# Nanobody replacements against 6-carboxy-5,6,7,8-tetrahydropterin synthase

The target was 6-carboxy-5,6,7,8-tetrahydropterin synthase from Spirochaetaceae.

Target sequence: MINSASEVYMYFLKVESEFSAALYLSNCDDSYKGMHGHDFDVIVTLYSKELKDGMVYDYTQIKSSLNELAQSLDLVLLNDKPPFSELNPTVESIAKYFYDNLIEELEDLPIYEVEVIQTKGLSASFRPNV

Starting nanobody, numbered sequentially along its chain: EVQLVESGGGLVQAGGSLRLSCAASGSISSRYTMGWYRQAPGKQRVVVASIQSDGTTNYSNSVKGRFTISRDNAKNTVYLQMNSLKPEDTAVYYCWLFFGRKSFYWGQGTQVTVSS

The predicted pose of the binder on its target:
């Protein structure tokens, strides 16, 4: 066999967007209690063993949905927007927020990972259990 | 660089009204969010109200129905109309402005004192 009997290939598609928002964190160290502004990059990674029309997922659909969601947070005080009125808007919780909203909006969206990058090298990822 | 100048603070009796103003000057984006936070004696700073470029407003629960935030985009000025003032509203009120990561600014504050 040219391939091993168990060799499996997986395709990955990354789409990115960005937004800038203000936030504060409650019940945290003093350096995070004040209100600050941050630029965020959001990277959604999709995956599939099979392609449909040569793609992991329709590029226009996922890119448009991601950009619209990111834009809804742009120049917002995140603490005013649910669920962040009750949860600290951390890079971890923002990643989950993007996952939850994208999965709710788009059918059969094969998310491997949502990564949120705060400027200066702070990032977190959310990976659903598969 | 952005500068924020608050005005309109003062002494008022409970049940009275005040109108705060905050004028922004300098290099400001065409899209920005402005708002107010306050710090009462011996307490932490808390958000009061905000207004986005599209006019969307948000208020803390303690001021809803009593305070109204508004903006004049031509003057880069935000206003806070404070009605039905209570002694618990006594604080230094700070204006803030945000249009990106390193573009978050606040003013020197204006004192509001509400006597019983």
């Amino acid at each position: 066999m040219i391939n091993s009997a168990s060799e499996v290939y997986m395709y990955f598609l990354k789409v990115e967007s960005e937004f800038s928002a203000a936030l504060y964190l409650s019940n945290c160290d003093d350096s995070y209690k004040g209100m600050h502004g941050h630029d965020f990059d959001v990277i959604v990674t999709l995956y599939s063993k099979e392609l449909k029309d040569g793609m992991v997922y329709d590029y226009t659909q996922i890119k448009s949905s991601l950009n619209e969601l990111a834009q809804s947070l742009d120049l917002v005080l995140l603490n005013d927007k649910p669920p962040f009125s009750e949860l600290n808007p951390t890079v971890e919780s923002i990643a989950k927020y993007f996952y939850d909203n994208l999965i709710e909006e788009l059918e059969d969206l094969p998310i491997y990972e949502v990564e949120v990058i705060q400027t200066k090298g702070l990032s977190a990822s959310f990976r659903p259990n598969v | 660089e952005v500068q924020l100048v608050e005005s309109g603070g003062g002494l008022v009796q409970a049940g009275g009204s005040l109108r705060l103003s905050c004028a922004a000057s300098g290099s400001i984006s065409s899209r920005y969010t402005m708002g107010w936070y306050r710090q009462a004696p011996g307490k932490q700073r808390v958000v009061v109200a905000s207004i986005q470029s599209d006019g969307t407003t948000n208020y803390s629960n303690s001021v809803k129905g009593r305070f109204t935030i508004s903006r004049d985009n031509a003057k880069n000025t935000v206003y806070l109309q404070m009605n039905s003032l209570k002694p618990e509203d006594t604080a230094v009120y700070y204006c803030w402005l945000f249009f990106g990561r390193k573009s978050f600014y606040w003013g020197q504050g204006t004192q509001v004192t509400v006597s019983s």

All structures and binding outcomes here were computed, not measured.

## The CDR loops near target Leu75 and Asp39

Step 1 was R31K/S50R. In the binder, Arg31 had formed a salt bridge with target Asp74 and rested against Leu75, while Ser50 had hydrogen-bonded to target Asp80. The pair was predicted to make the nanobody bind far worse. No reliable pose emerged. A long arginine may not have fitted where serine sat, though either replacement could have been responsible. The starting design remained the current lead.

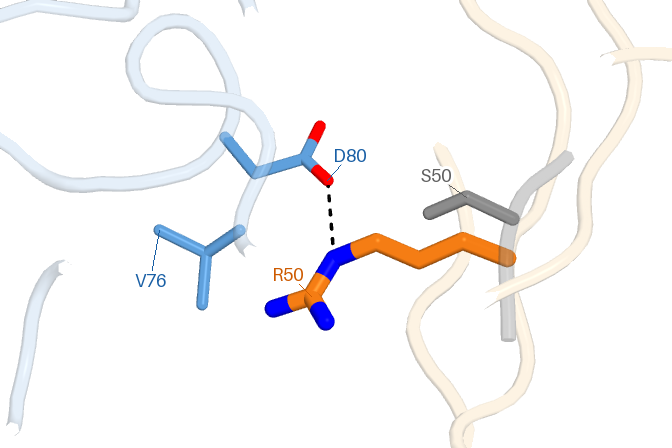
S50R near target Val76 and Asp80, with the old side chain gray, the new one orange and target residues blue. Dashes in these pictures mark polar contacts in a single prediction; the text goes by what most predictions agree on, which may be fewer bonds.

Step 2, R101G/F104M, changed CDR3. Arg101 had lain against target Gly37, His38, Asp39, Thr119 and Lys120, hydrogen-bonding to Thr119 and, through its backbone, to Asp39. Phe104 had covered target Ala22 and Met35. Predicted binding afterward was stronger, and the variant became the current lead. Gly101 kept the backbone bond, and Met104 kept both packing partners. Removing a positive charge near target Lys120 may have helped, as may methionine's flexibility.

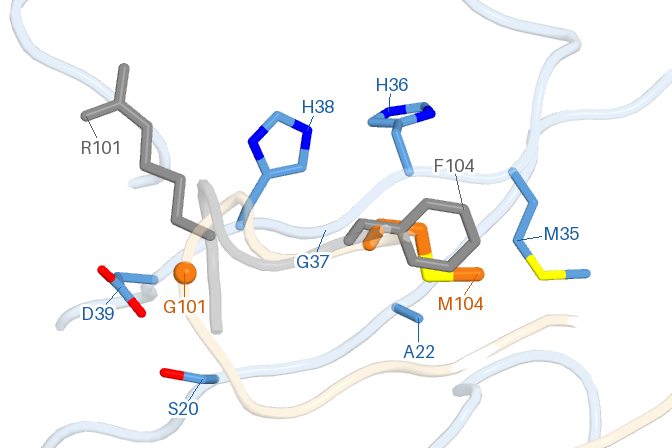
R101G/F104M with target Ser20, Ala22 and Met35 through Asp39.

Step 3, R31I/G101R, replaced the arginine at target Asp74 and Leu75 and the glycine bonded to target Asp39. It greatly weakened modelled binding and was dropped. Ile31 retained only the Leu75 packing. Arg101 merely grazed target Glu18, Ser20 and Asp39, without the backbone bond, suggesting that the loop had shifted.

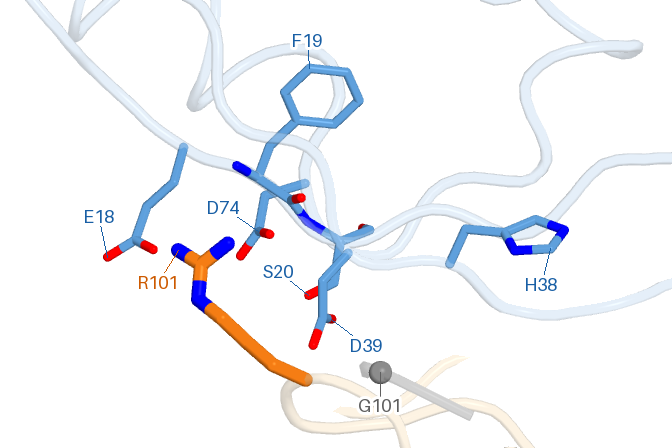
G101R near target Glu18, Ser20, His38 and Asp39.

Step 4, R31W/F98N, altered Arg31 again, along with Phe98, whose ring had sat against target Ser20, Ala21, Ala22, Gly37 and Leu75. Introduced into the current lead, it produced a large predicted loss in binding and was discarded. The model found no dependable pose. Polar asparagine probably covered this largely nonpolar patch poorly, although tryptophan's bulk could also have interfered.

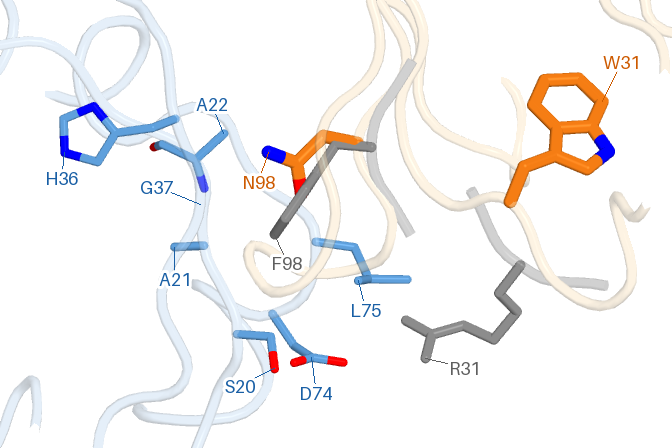
R31W/F98N laid onto the earlier design's pose, near target Ala21, Ala22, Gly37, Asp74 and Leu75.

Step 5, R31T/Y32D, replaced Arg31, the partner of target Asp74, and Tyr32, which had only brushed target Leu75. With it, computed binding came out far weaker than for the current lead, which stood. The pose was again uncertain. Trading a positive charge for a negative one near target Asp74 may have been unfavorable.

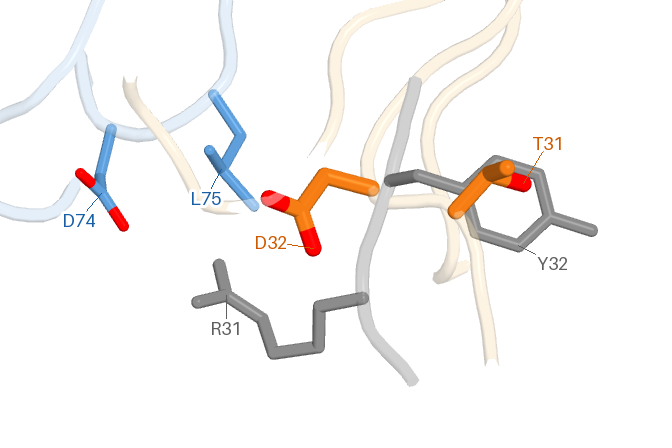
R31T/Y32D laid onto the earlier design's pose, beside target Asp74 and Leu75.

Step 6 was G100Q/G101S. Gly100 had lightly touched target Ser20, Asp39 and Leu75, and Gly101 had supplied the backbone bond to Asp39. The predicted verdict was worse binding, so neither was kept. Gln100 made no lasting contact. Ser101 packed against and hydrogen-bonded to target Asp39, and its backbone bonded to that of His38. These contacts did not explain the decline, but the loop may have needed backbone angles that glycine adopts most easily.

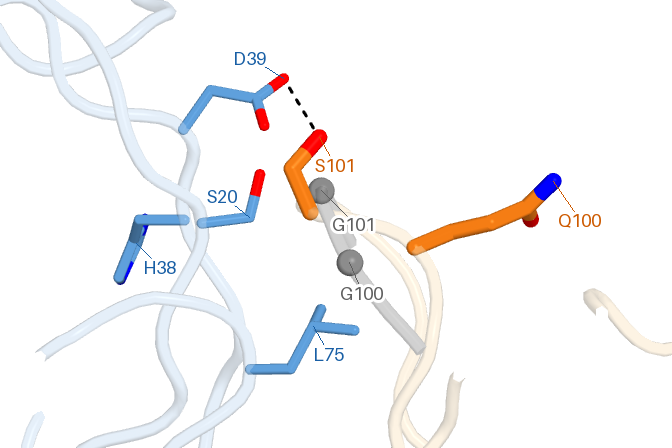
G100Q/G101S near target Ser20, His38, Asp39 and Leu75.

Step 7, R31K/S103N, replaced the arginine paired with target Asp74 and a serine with no stable target contact. It was predicted to make the nanobody bind better and became the current lead. Lys31 only skimmed target Leu75 and Asn103 held no steady contact, so the salt bridge appeared dispensable. Elsewhere, binder Gln44 gained a hydrogen bond to target Asn27, while binder Arg45 packed against target Tyr24 and bonded to the Lys33 backbone. A small shift in pose may explain the gain. Tolerance of Lys31 here also cast suspicion on S50R in step 1.

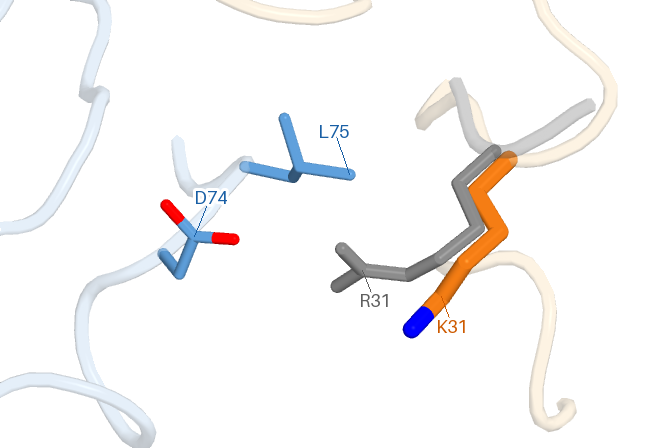
R31K beside target Asp74 and Leu75.

## CDR2 at target Asp80

Step 8 was S50T/N58Y. Ser50 had hydrogen-bonded to target Asp80, and Asn58 had packed against it. Modelled binding afterward was stronger, and both were carried forward. Thr50 preserved the bond, while Tyr58 reached across target Asp80 and Lys81. Binder Val47 picked up target Leu77, although Gln44 lost its bond and Arg45 its packing on target Tyr24 and Met35. The broader aromatic surface, with a hydroxyl retained at position 50, plausibly outweighed those losses.

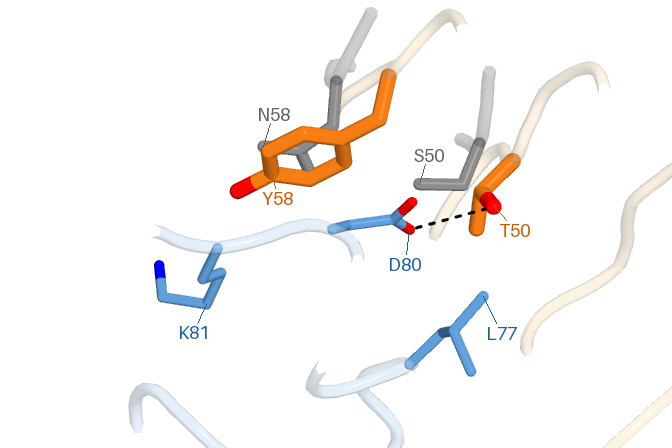
S50T/N58Y with target Leu77, Asp80 and Lys81.

Step 9 was Y58F/G101T. Tyr58 had spanned target Asp80 and Lys81, and Gly101's backbone by now bonded to both target His38 and Asp39. The pair weakened predicted binding and was set aside. Phe58 touched only Asp80. Thr101 packed along target Gly37 to Asp39 and hydrogen-bonded to Asp39, but lacked the His38 bond. The shorter ring or the stiffer loop could have been the cost.

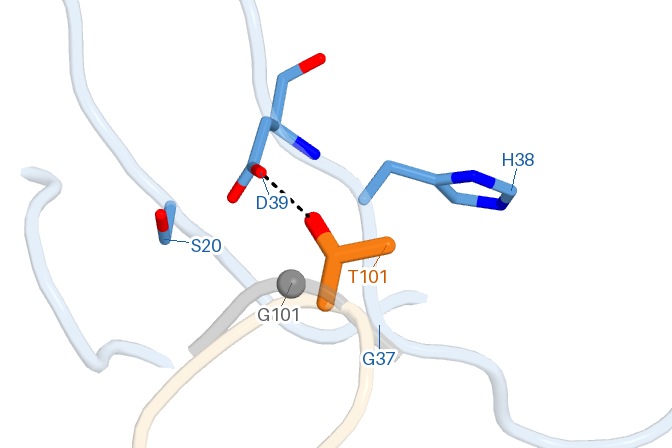
G101T near target Ser20, Gly37, His38 and Asp39.

## CDR3 along the target's strands, with neighboring CDR2 sites

Step 10, F98D/G101K, replaced the ring on the target's Ala21–Ala22 patch and the glycine bonded to target His38 and Asp39. In the current lead, it produced a large loss in computed binding and went no further. No trustworthy pose was obtained. Burying aspartate against nonpolar groups would probably be costly, and lysine may have disturbed the loop.

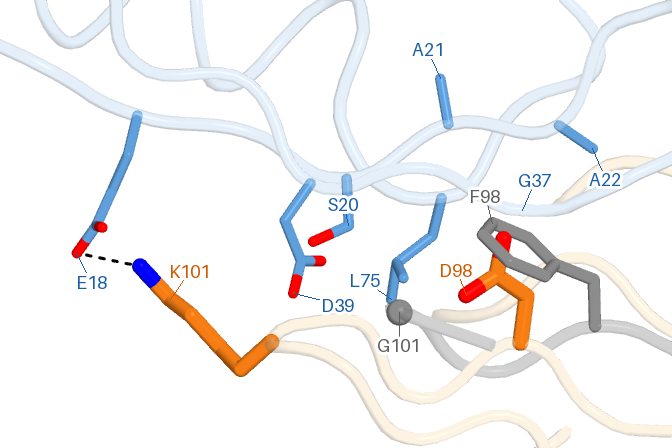
F98D/G101K near target Ser20, Ala21, Ala22, Gly37, Asp39 and Leu75.

Step 11, Y58W/G100R, replaced the tyrosine over target Asp80 and Lys81 and the glycine grazing target Ser20, Asp39 and Leu75. Predicted binding came out weaker than for the current lead, which was retained. Trp58 packed on Asp80 and bonded to its backbone but missed Lys81. Arg100 packed against and hydrogen-bonded to Ser20 and formed a salt bridge with target Asp74, while binder Gly101 lost its His38 bond. The new polar contacts apparently did not repay those losses.

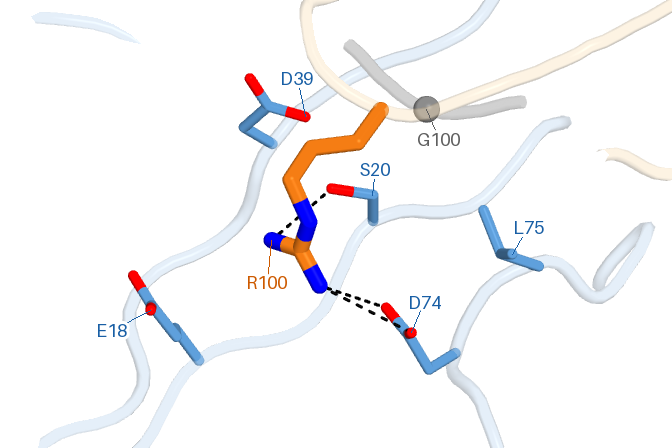
G100R near target Ser20, Asp39, Asp74 and Leu75.

Step 12, F98L/G101Q, again replaced the ring on the target's nonpolar patch and the glycine at target His38 and Asp39. The modelled verdict was much worse binding, and the pair was dropped. Leu98 kept target Ala21, Ala22 and Leu75 but missed Ser20 and Gly37. Gln101 only brushed Ser20 and Asp39. Binder Met104 regained target Ala22, while Tyr58 lost Lys81. Reduced coverage and lost backbone bonds probably both contributed.

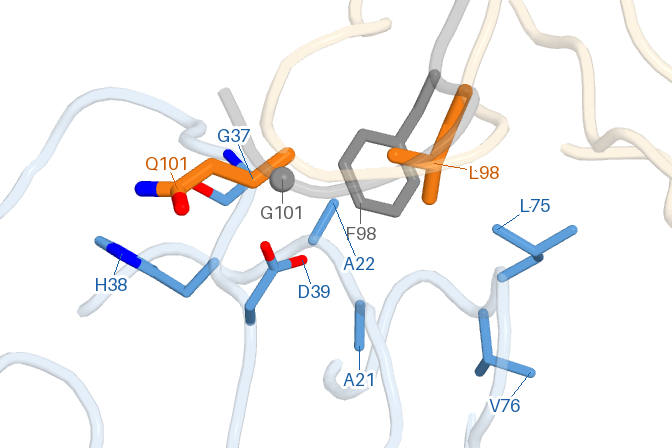
F98L/G101Q with target Ala21, Ala22, Gly37, His38, Asp39 and Leu75.

Step 13 was T50N/M104L. Thr50 had bonded to target Asp80, and Met104 had packed against target Met35. The pair was predicted to make the nanobody bind worse and was not kept. Asn50 maintained the bond, and Leu104 touched both Met35 and His36. Binder Tyr58 lost target Lys81, the only contact change that suggested a reason.

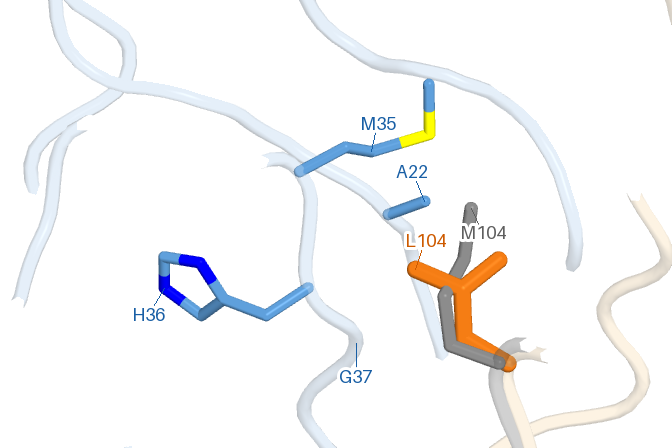
M104L near target Ala22, Met35, His36 and Gly37.

Step 14, F98Y/G101D, changed the ring spanning the target's Ser20–Ala22 strand and the glycine bonded to target His38 and Asp39. Computed binding afterward was far weaker, leaving the current lead in place. Tyr98 kept the ring's contacts and added a bond to the target Ala21 backbone, and binder Lys31 settled against target Leu75. Asp101 kept both backbone bonds but pressed its negative charge against target Asp39. Repulsion was a likely cause, though burying the tyrosine hydroxyl may also have hurt.

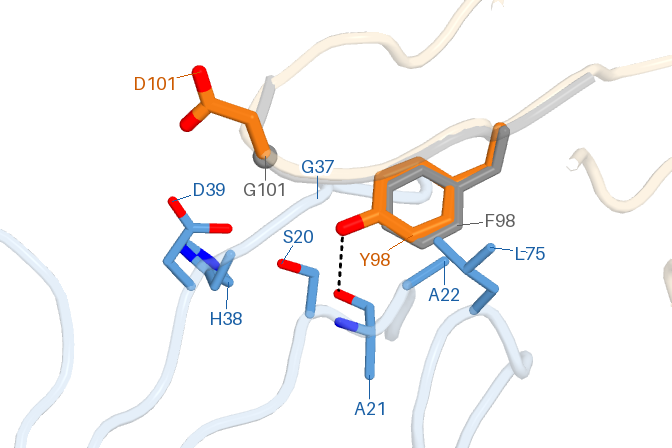
F98Y/G101D with target Ser20, Ala21, Ala22, His38 and Asp39.

Step 15, G100K/G101R, replaced both glycines, one grazing target Ser20, Asp39 and Leu75 and the other bonded to His38 and Asp39. It weakened predicted binding and was discarded. Lys100 made only the same light contacts, Arg101 kept just the Asp39 bond, and binder Tyr58 lost target Lys81. The long side chains seemed to add little while unsettling the loop.

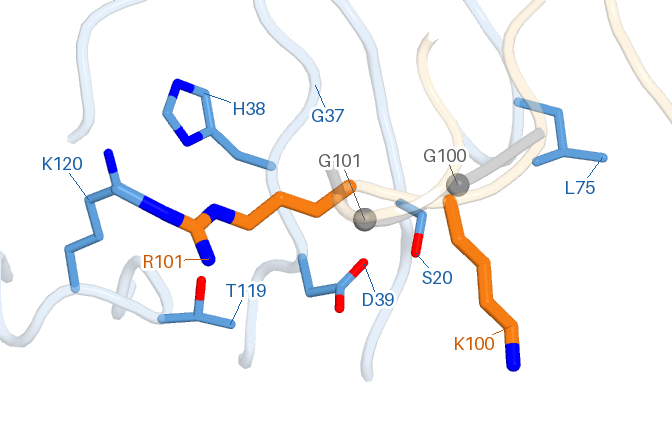
G100K/G101R near target Ser20, His38, Asp39, Thr119 and Lys120.

## The whole interface

The best design came from step 8 and carried R31K/S50T/N58Y/R101G/S103N/F104M. It had a confidently modelled interface and was predicted to bind far better than the starting nanobody.

Final sequence: EVQLVESGGGLVQAGGSLRLSCAASGSISSKYTMGWYRQAPGKQRVVVATIQSDGTTYYSNSVKGRFTISRDNAKNTVYLQMNSLKPEDTAVYYCWLFFGGKNMYWGQGTQVTVSS

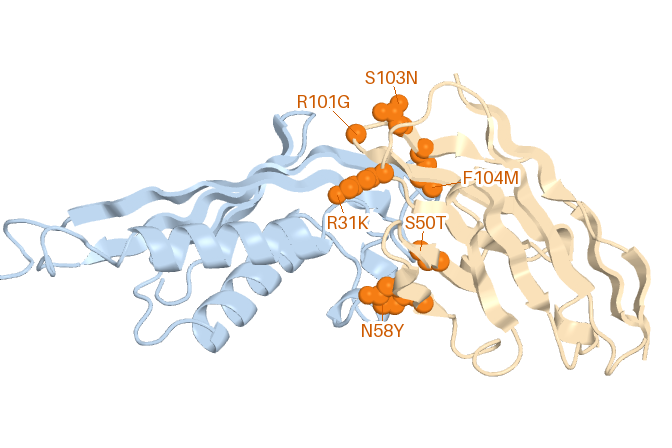
The final complex, with the target pale blue, the binder pale orange and side chains that differ from the start as orange spheres.

Because replacements came in pairs, preferences at single positions remained inferences. The predictions favored a nonpolar core: binder Phe98 over target Ser20–Ala22, Gly37 and Leu75, binder Trp96, Met104 and Trp106 around target Met35, and binder Val47 against target Tyr24 and Leu77. Around it, they favored Thr33 bonding to the target Leu75 backbone, a small hydroxyl side chain at 50 for target Asp80, and tyrosine at 58 reaching target Lys81. Glycine was preferred at binder positions 100 and 101, the latter bonding through its backbone to target His38 and Asp39. Lysine sufficed at 31 without a salt bridge.

The predictions disfavored variants that replaced Phe98, added side chains to either glycine, placed arginine at 50, removed the positive charge at 31, or brought an acid against target Asp39. Extra hydrogen bonds alone did not ensure better predicted binding.